User: The target is the flagellar assembly protein FliH from a Betaproteobacteria bacterium, possibly one domain of it. The binder is a nanobody of 125 residues, numbered straight along the chain.

Target: MLRDNEDALARRVLNLVVAMTREVVLAELKLQPEALLVVVREALAVLPSGTQAPDVRLHPDDLAWMREHPDVDPAWQLIADPGVGRGSCRVEMGDSLAESDLADRWSKVLASIGRADPWQDASDRAS

Starting binder: QVQLQESGGGTVQPGGSLKLSCSAAPETIYGINAMGWFRQAPGQEREFVAGIHLLLVITYYADSVKGRFTISRDNAMNAVYLQMNSVKAEDTAVYYCAAVEPGGKSLLSQGEAYWGQGTQVTVSS

Folding the sequences together gives this model.
Amino acid sequence: MLRDNEDALARRVLNLVVAMTREVVLAELKLQPEALLVVVREALAVLPSGTQAPDVRLHPDDLAWMREHPDVDPAWQLIADPGVGRGSCRVEMGDSLAESDLADRWSKVLASIGRADPWQDASDRAS
Amino acid sequence: QVQLQESGGGTVQPGGSLKLSCSAAPETIYGINAMGWFRQAPGQEREFVAGIHLLLVITYYADSVKGRFTISRDNAMNAVYLQMNSVKAEDTAVYYCAAVEPGGKSLLSQGEAYWGQGTQVTVSS
């Protein structure tokens, strides 16, 4: 009885937390895309070191910002790819591929609070 | 000590699919940043297949399997899965689950790793 009411309240609170967190992530993608640069650097770090320039595939909107950032390595081959979501990256160096998808990072965070809500991009909700 | 247990190996036809699982037992996973798969065919050296780095959920693949294999992880279950699609005869091998030592970043680095017992995958027509 009492636990059923507590479970219902907990679900409502968690729904709010998920909704607010999504809005914060969307705002950060617009206002402070430096987090994507961290993701790109970490993806490159898991690949073997080589002399070849890496190919870095980003969503066109993210790429436009990335080109102007002073900390972007000019040796990187930045490639616009609409198949890569906002906040995601695909990196290739030689014979190796690394990817980090915002939807996967979102799912990992939500799993830590027992949720499986899928990531919804701003464009998915613009209808 | 991390103990890794593989499952899901078996025989599959060319072009078919197979899903491998690896679980890590139990709460000794502090500081482990990457898990993944290697394989070894008879007379060959062990080769990297796919890995997943936990912090930013970075998946990484050998060129020979990209686009065909997908690695994933269930953080709550400390399990790693390898979905093998469009399998080829050259995918026949013993598949080993691996996890990097605490503090390691990548299965492709020089650090030591924990290894499972291996599970056989055979692609035959």
């Amino acid at each position: 009885m009492l636990r059923d009411n507590e479970d219902a309240l907990a679900r409502r609170v968690l729904n709010l937390v998920v909704a607010m967190t999504r809005e914060v992530v969307l705002a950060e993608l617009k206002l402070q895309p430096e987090a994507l640069l961290v993701v790109v650097r970490e993806a490159l770090a898991v690949l073997p070191s080589g002399t070849q320039a890496p190919d870095v595939r980003l969503h066109p909107d993210d790429l436009a910002w990335m080109r102007e950032h002073p900390d972007v390595d000019p040796a990187w081959q930045l490639i616009a790819d609409p198949g890569v979501g906002r906040g995601s990256c695909r990196v290739e160096m030689g014979d190796s591929l690394a990817e980090s998808d915002l939807a996967d990072r979102w799912s990992k965070v939500l799993a830590s609070i027992g949720r499986a809500d899928p990531w919804q991009d701003a464009s998915d909700r613009a209808s | 000590q991390v103990q890794l247990q593989e499952s899901g190996g078996g025989t599959v036809q060319p072009g078919g699919s197979l899903k491998l699982s690896c679980s890590a037992a139990p709460e000794t996973i502090y500081g482990i940043n990457a898990m993944g798969w290697f394989r070894q065919a008879p007379g060959q050296e062990r080769e990297f297949v796919a890995g997943i780095h936990l912090l930013l959920v970075i998946t990484y693949y050998a060129d020979s399997v990209k686009g065909r294999f997908t690695i994933s992880r269930d953080n709550a279950m400390n399990a790693v899965y390898l979905q093998m699609n469009s399998v080829k005869a050259e995918d026949t091998a013993v598949y080993y689950c691996a996890a990097v030592e605490p503090g390691g970043k990548s299965l492709l680095s020089q650090g030591e790793a924990y290894w499972g017992q291996g599970t056989q995958v055979t692609v035959s027509s």

How does this starting design sit on the target?

Model: Every structure and every verdict on binding here is computed; no experiment stands behind any of them. In the model, the binder's CDR2 lies between two target helices and a strand. L56 packs against the target's V39, E42 and R105, and its backbone hydrogen-bonds to S100. V57 rests on D104, R105 and K108, I58 on E42 and A43, and Y60 on V46 and A98. T59 pairs backbone to backbone with E99, as do framework residues Y61 with L97 and D63 with D95, although D63 and D95 are both negative. Framework K66 forms a salt bridge with E92. From CDR3, S106 packs on V46 and its side chain hydrogen-bonds to V46's backbone, while L108 leans on P48.

User: Start in CDR3, with K to Q at position 105. Is predicted binding to the target diminished in this variant?

Model: No, it is predicted to be essentially undiminished, and the working design stays as it is. K105 only grazes the target's E42 and V46, and Q105 makes no steady contact. The lysine's charge probably contributes little at such a loose contact.

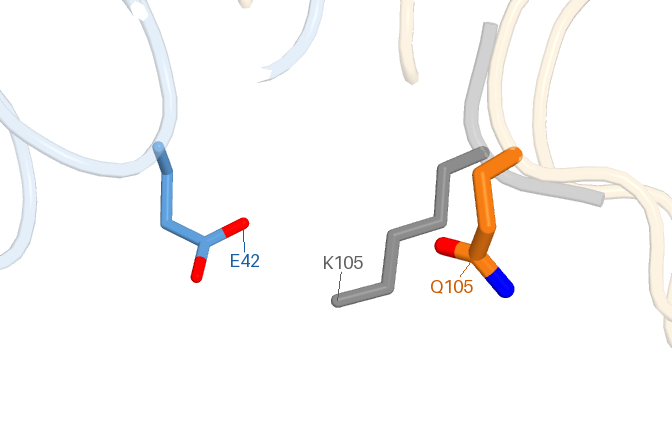
K to Q at position 105, near the target's E42; the old side chain is gray, the new one orange and the target's residues blue. In every panel, a dashed line is a polar contact in that particular model; the text goes by what most predictions agree on, which may be fewer bonds.

User: Next, Y to H at position 60 in CDR2. Is it true that this would leave predicted binding unaffected?

Model: No, binding is predicted to drop sharply, so Y60 stays. Y60 packs on the target's V46 and A98. With H60 the model settles on no dependable placement, so its new contacts can't be read. A likely reason is that histidine is smaller and more polar, a poorer match for those two hydrophobic residues.

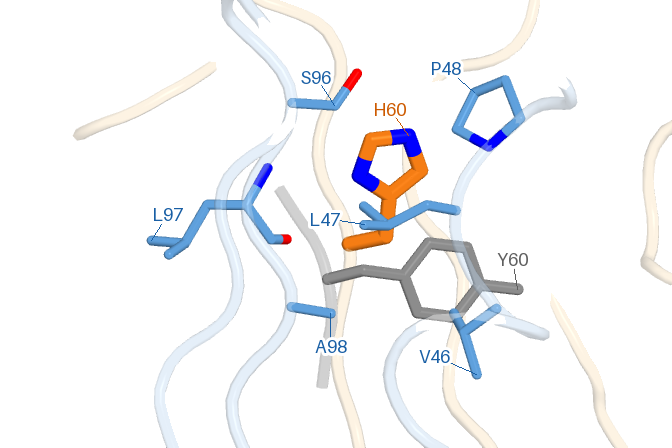
Y to H at position 60, with the target's V46, L47, P48, S96, L97 and A98.

User: Now a round with three replacements: T to Q at position 59, Y to F at position 60 and S to T at position 106. True or false: together they would cost the binder some of its predicted binding?

Model: True, and the predicted loss is large; none is carried forward. Before the change, T59 pairs with E99 through its backbone, Y60 packs on V46 and A98, and S106 both packs on V46 and bonds to its backbone. The variant's placement is too uncertain to show which of these contacts survive, and the round can't say which replacement does the harm.

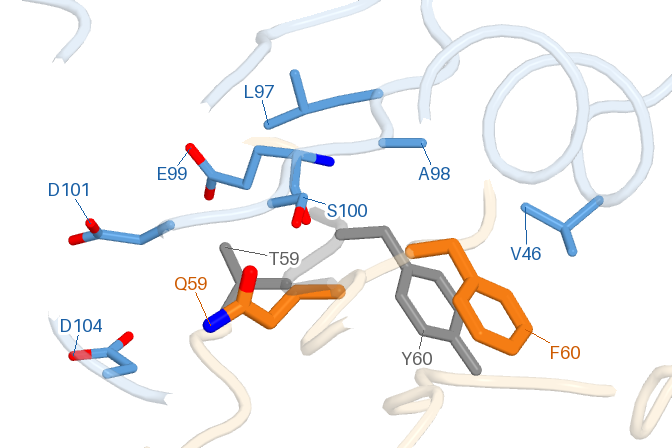
T to Q at position 59 and Y to F at position 60, with the target's V46, L97, A98, E99, S100, D101 and D104.

User: L to E at position 54, also in CDR2. What is the net effect on predicted binding?

Model: A predicted net gain, so E54 joins the working design. L54 merely brushes the target's K108. E54 forms a salt bridge with it, and the residue's backbone hydrogen-bonds to it too. Opposite charges meeting probably explain much of the gain. Nearby, L55 now packs on E42, I58 adds V46, and L108 adds L47.

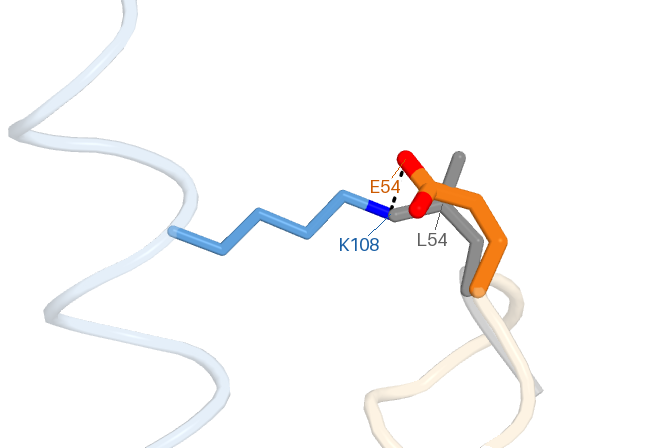
L to E at position 54, facing the target's K108.

User: With E54 in place, try Y to W at position 60. Does this variant enhance predicted binding?

Model: No, it is predicted to reduce binding, and Y60 stays. W60 keeps the contacts with V46 and A98, adds L47, and hydrogen-bonds to V46's backbone through its side chain. But S106 loses both its packing on V46 and its hydrogen bond there, and L108 loses L47. The larger tryptophan probably crowds out its CDR3 neighbors.

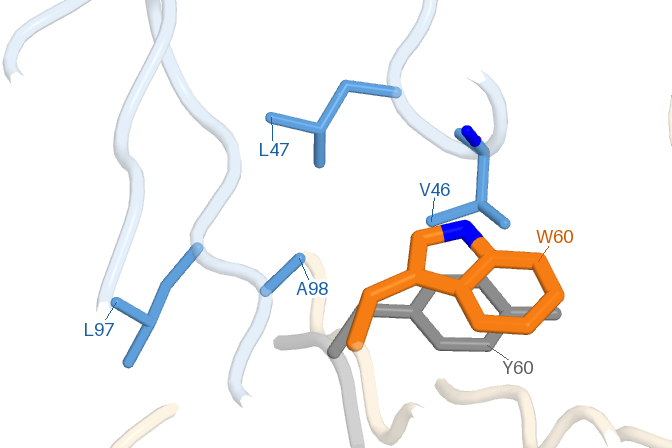
Y to W at position 60, with the target's V46, L47, L97 and A98.

User: Three CDR2 replacements at once: L to W at position 55, L to E at position 56 and I to L at position 58. Is the binder improved, by prediction?

Model: It appears not; predicted binding worsens greatly, and the working design is kept. There, L55 packs on E42, L56 on V39, E42 and R105, and I58 on E42, A43 and V46. The variant has no reliable placement. One plausible problem is E56, which would put a negative charge where leucine meets V39 and the acidic E42, but the three effects can't be separated.

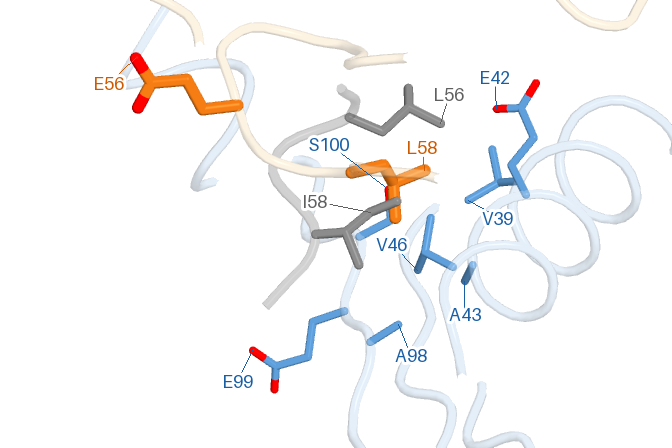
L to E at position 56 and I to L at position 58, with the target's V39, E42, A43, V46, A98, E99 and S100.

User: V to T at position 57, in the same loop. Is predicted binding diminished in this variant?

Model: No, it is predicted to hold at about the same level, which is no reason to replace V57. T57 still packs on the target's D104 and R105 but gives up K108, and L108 loses its contact with L47. Threonine is close to valine in size, which may be why so little changes.

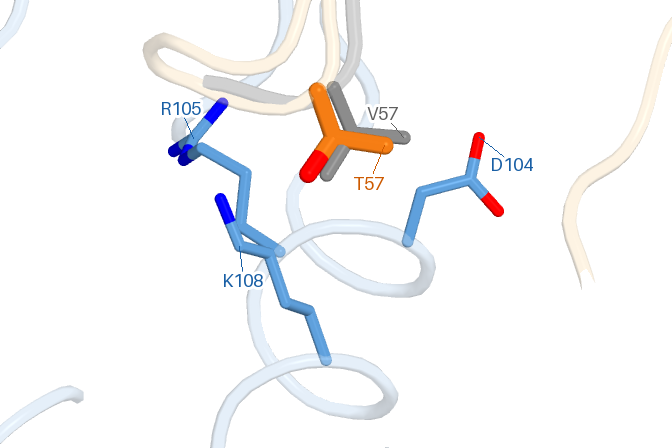
V to T at position 57, with the target's D104, R105 and K108.

User: Another triple: L to P at position 55, I to S at position 58 and S to G at position 106. Is it true that this would leave predicted binding unaffected?

Model: No, binding is predicted to drop steeply, and all three are left out. The working design has L55 on E42, I58 on E42, A43 and V46, and S106 packed on and bonded to V46. S58 would offer less hydrophobic surface, and G106 has no side chain to make that bond. Either could contribute, but the variant's uncertain placement leaves the shares unknown.

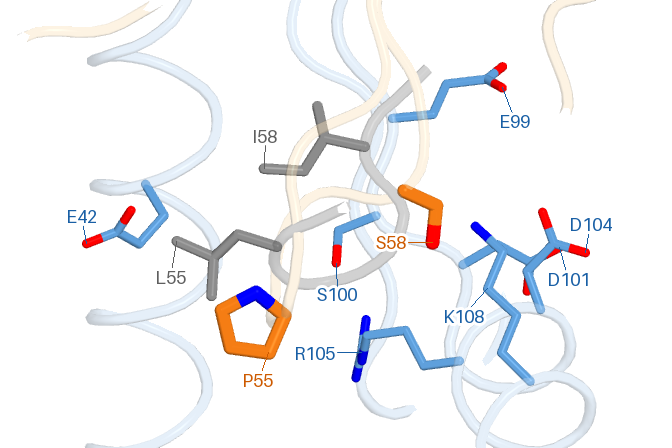
L to P at position 55 and I to S at position 58, with the target's E42, E99, S100, D101, D104, R105 and K108.

User: L to W at position 56, I to N at position 58 and Y to L at position 60, made together. True or false: they would cost the binder some of its predicted binding?

Model: True, with a large predicted loss, so the working design is unchanged. These three residues cover V39, E42, A43, V46, R105 and A98 between them, and L56 also bonds to S100 through its backbone. No trustworthy placement emerges for the variant. Polar N58 seems ill suited to a spot beside A43 and V46, though the blame can't be assigned to it alone.

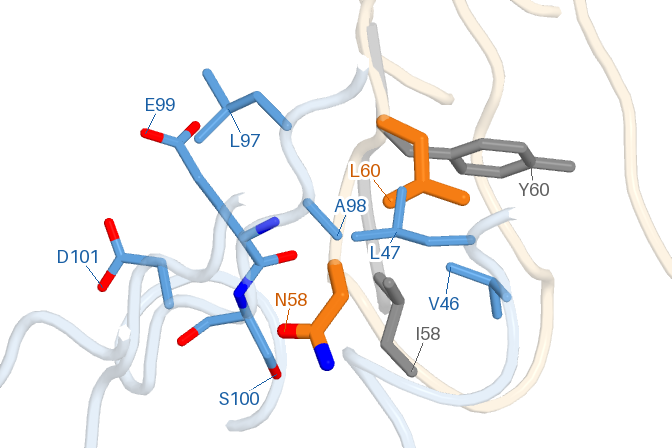
I to N at position 58 and Y to L at position 60, laid onto the earlier design's pose, with the target's V46, L47, L97, A98, E99, S100 and D101.

User: I to L at position 58, this time alone. What is the net effect on predicted binding?

Model: A predicted net loss, so I58 remains. L58 still packs on E42 and A43, but it trades V46 for S100. Both side chains are hydrophobic and equal in size, so the difference probably lies in their shape: leucine branches farther from the backbone.

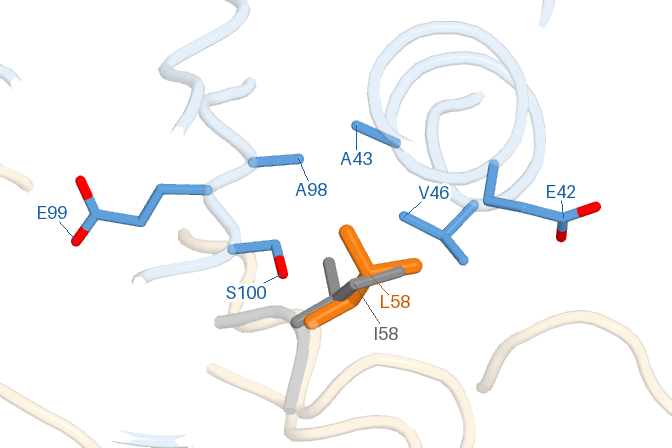
I to L at position 58, with the target's E42, A43, V46, A98, E99 and S100.

User: T to R at position 59. Does this variant enhance predicted binding?

Model: Yes, it is predicted to enhance binding, and R59 enters the working design beside E54. The backbone pairing with E99 is kept, and R59 adds a salt bridge with the target's D104. The new attraction between opposite charges is the likely source of the gain.

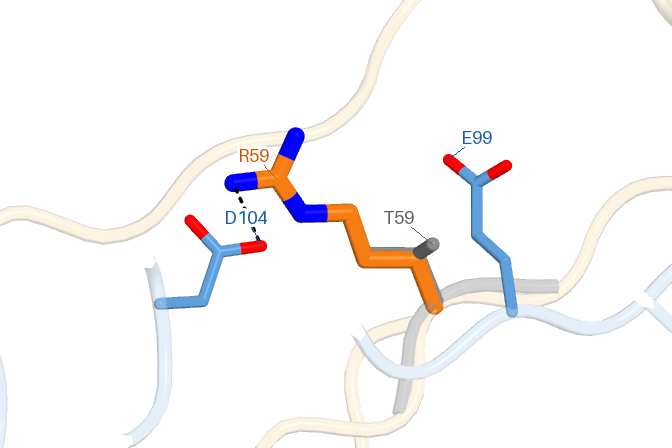
T to R at position 59, with the target's E99 and D104.

User: From there, R to K at position 59, K to Q at position 105 and E to V at position 112. Is the binder improved, by prediction?

Model: It appears so; predicted binding rises again, and all three are carried forward. K59 keeps both the pairing with E99 and the salt bridge with D104. Q105 just grazes V46, and position 112 in CDR3 has no steady target contact before or after. These contacts don't explain the gain, and it can't be pinned on any one replacement.

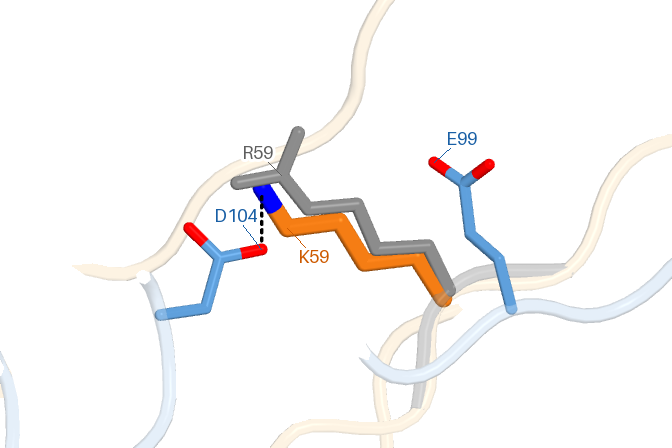
R to K at position 59, with the target's E99 and D104.

User: L to R at position 108, in CDR3. Is predicted binding diminished in this variant?

Model: Yes, it is predicted to be diminished, and L108 stays. R108 still packs on the target's P48 and even gains a hydrogen bond to S96. That bond evidently doesn't make up for the change; placing a charged side chain where a hydrophobic one sat may carry a cost.

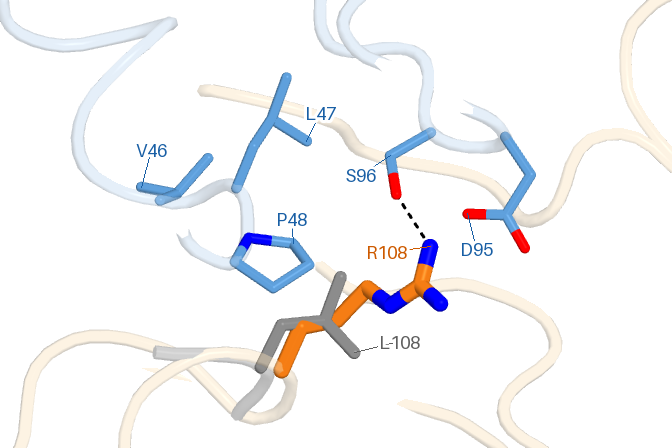
L to R at position 108, with the target's V46, L47, P48, D95 and S96.

User: V to H at position 57, Y to F at position 60 and Q to L at position 105, together. Is it true that this would leave predicted binding unaffected?

Model: No, binding is predicted to fall far, and none of the three is adopted. H57 keeps D104 but loses R105 and K108. F60 holds on to V46 and A98, and L105 loses the slight touch on V46. The clearest contact loss is at position 57, but the round doesn't isolate it as the cause.

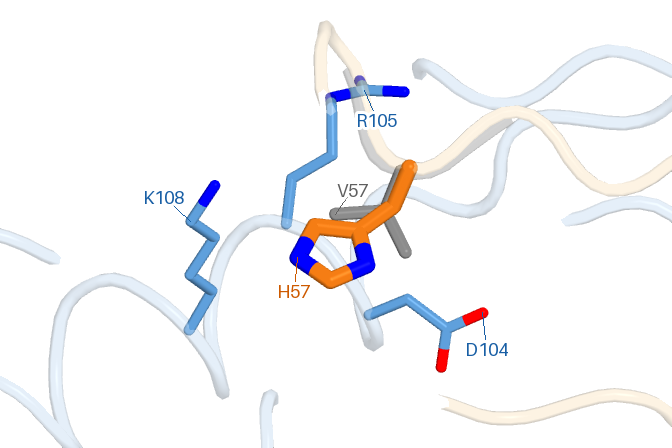
V to H at position 57, with the target's D104, R105 and K108.

User: S to N at position 106. True or false: this would cost the binder some of its predicted binding?

Model: True, some predicted binding is lost, and S106 stays. N106 keeps the side-chain hydrogen bond to V46's backbone but no longer packs on V46. Asparagine is bulkier and probably fits less neatly here.

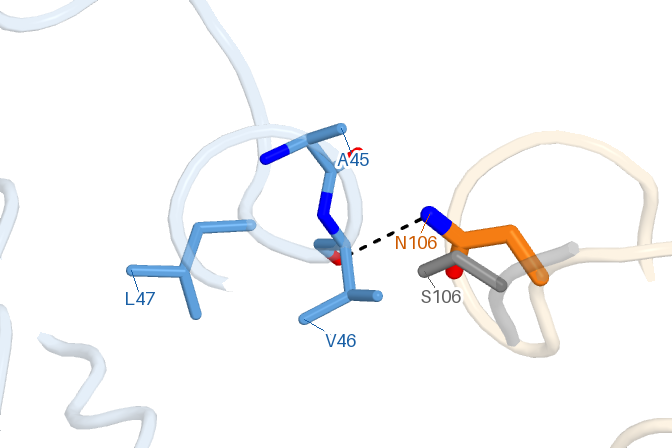
S to N at position 106, with the target's A45, V46 and L47.

User: And S to E at position 106. What is the net effect on predicted binding?

Model: A predicted net loss, leaving the working design as it was. E106 loses the hydrogen bond and only skims A45 and V46. A larger, charged side chain is probably a poor match for this hydrophobic spot.

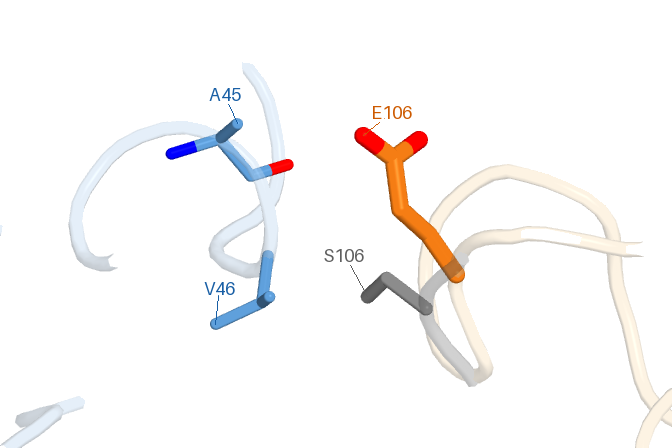
S to E at position 106, with the target's A45 and V46.

User: Which design stands at the end, and what does this target want from a binder?

Model: The best design carries E54, K59, Q105 and V112, and its predicted binding is far better than the starting design's.

Final binder: QVQLQESGGGTVQPGGSLKLSCSAAPETIYGINAMGWFRQAPGQEREFVAGIHELLVIKYYADSVKGRFTISRDNAMNAVYLQMNSVKAEDTAVYYCAAVEPGGQSLLSQGVAYWGQGTQVTVSS

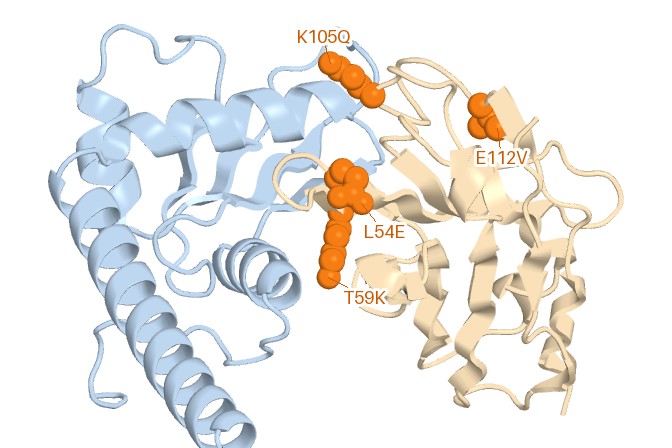
The whole final complex, with the target pale blue, the binder pale orange and the side chains that differ from the start as orange spheres.

The predictions favor a CDR2 that pairs hydrophobic packing with well-placed charge. Position 54 wants an acid facing K108. Position 59 wants a base facing D104, while its backbone pairs with E99. Position 58 favors isoleucine against E42, A43 and V46; even leucine is predicted to be worse. Position 60 favors tyrosine on V46 and A98: histidine and tryptophan each lose ground alone, while phenylalanine and leucine were tried only in combinations. Position 57 accepts valine or threonine beside D104 and R105; histidine appeared only in a losing group.

In CDR3, position 106 favors a small serine that both packs on V46 and bonds to its backbone, and position 108 favors leucine over arginine beside P48. Position 105 seems to matter little. The leucines at 55 and 56 make good contacts, but they were changed only in groups, so their own weight is unsettled. H53, Y61, D63 and K66 also touch the target but were never varied.

What to avoid, then, is bulk or charge at 106, a charge in place of L108, and several simultaneous changes among the CDR2 residues that pack on the target.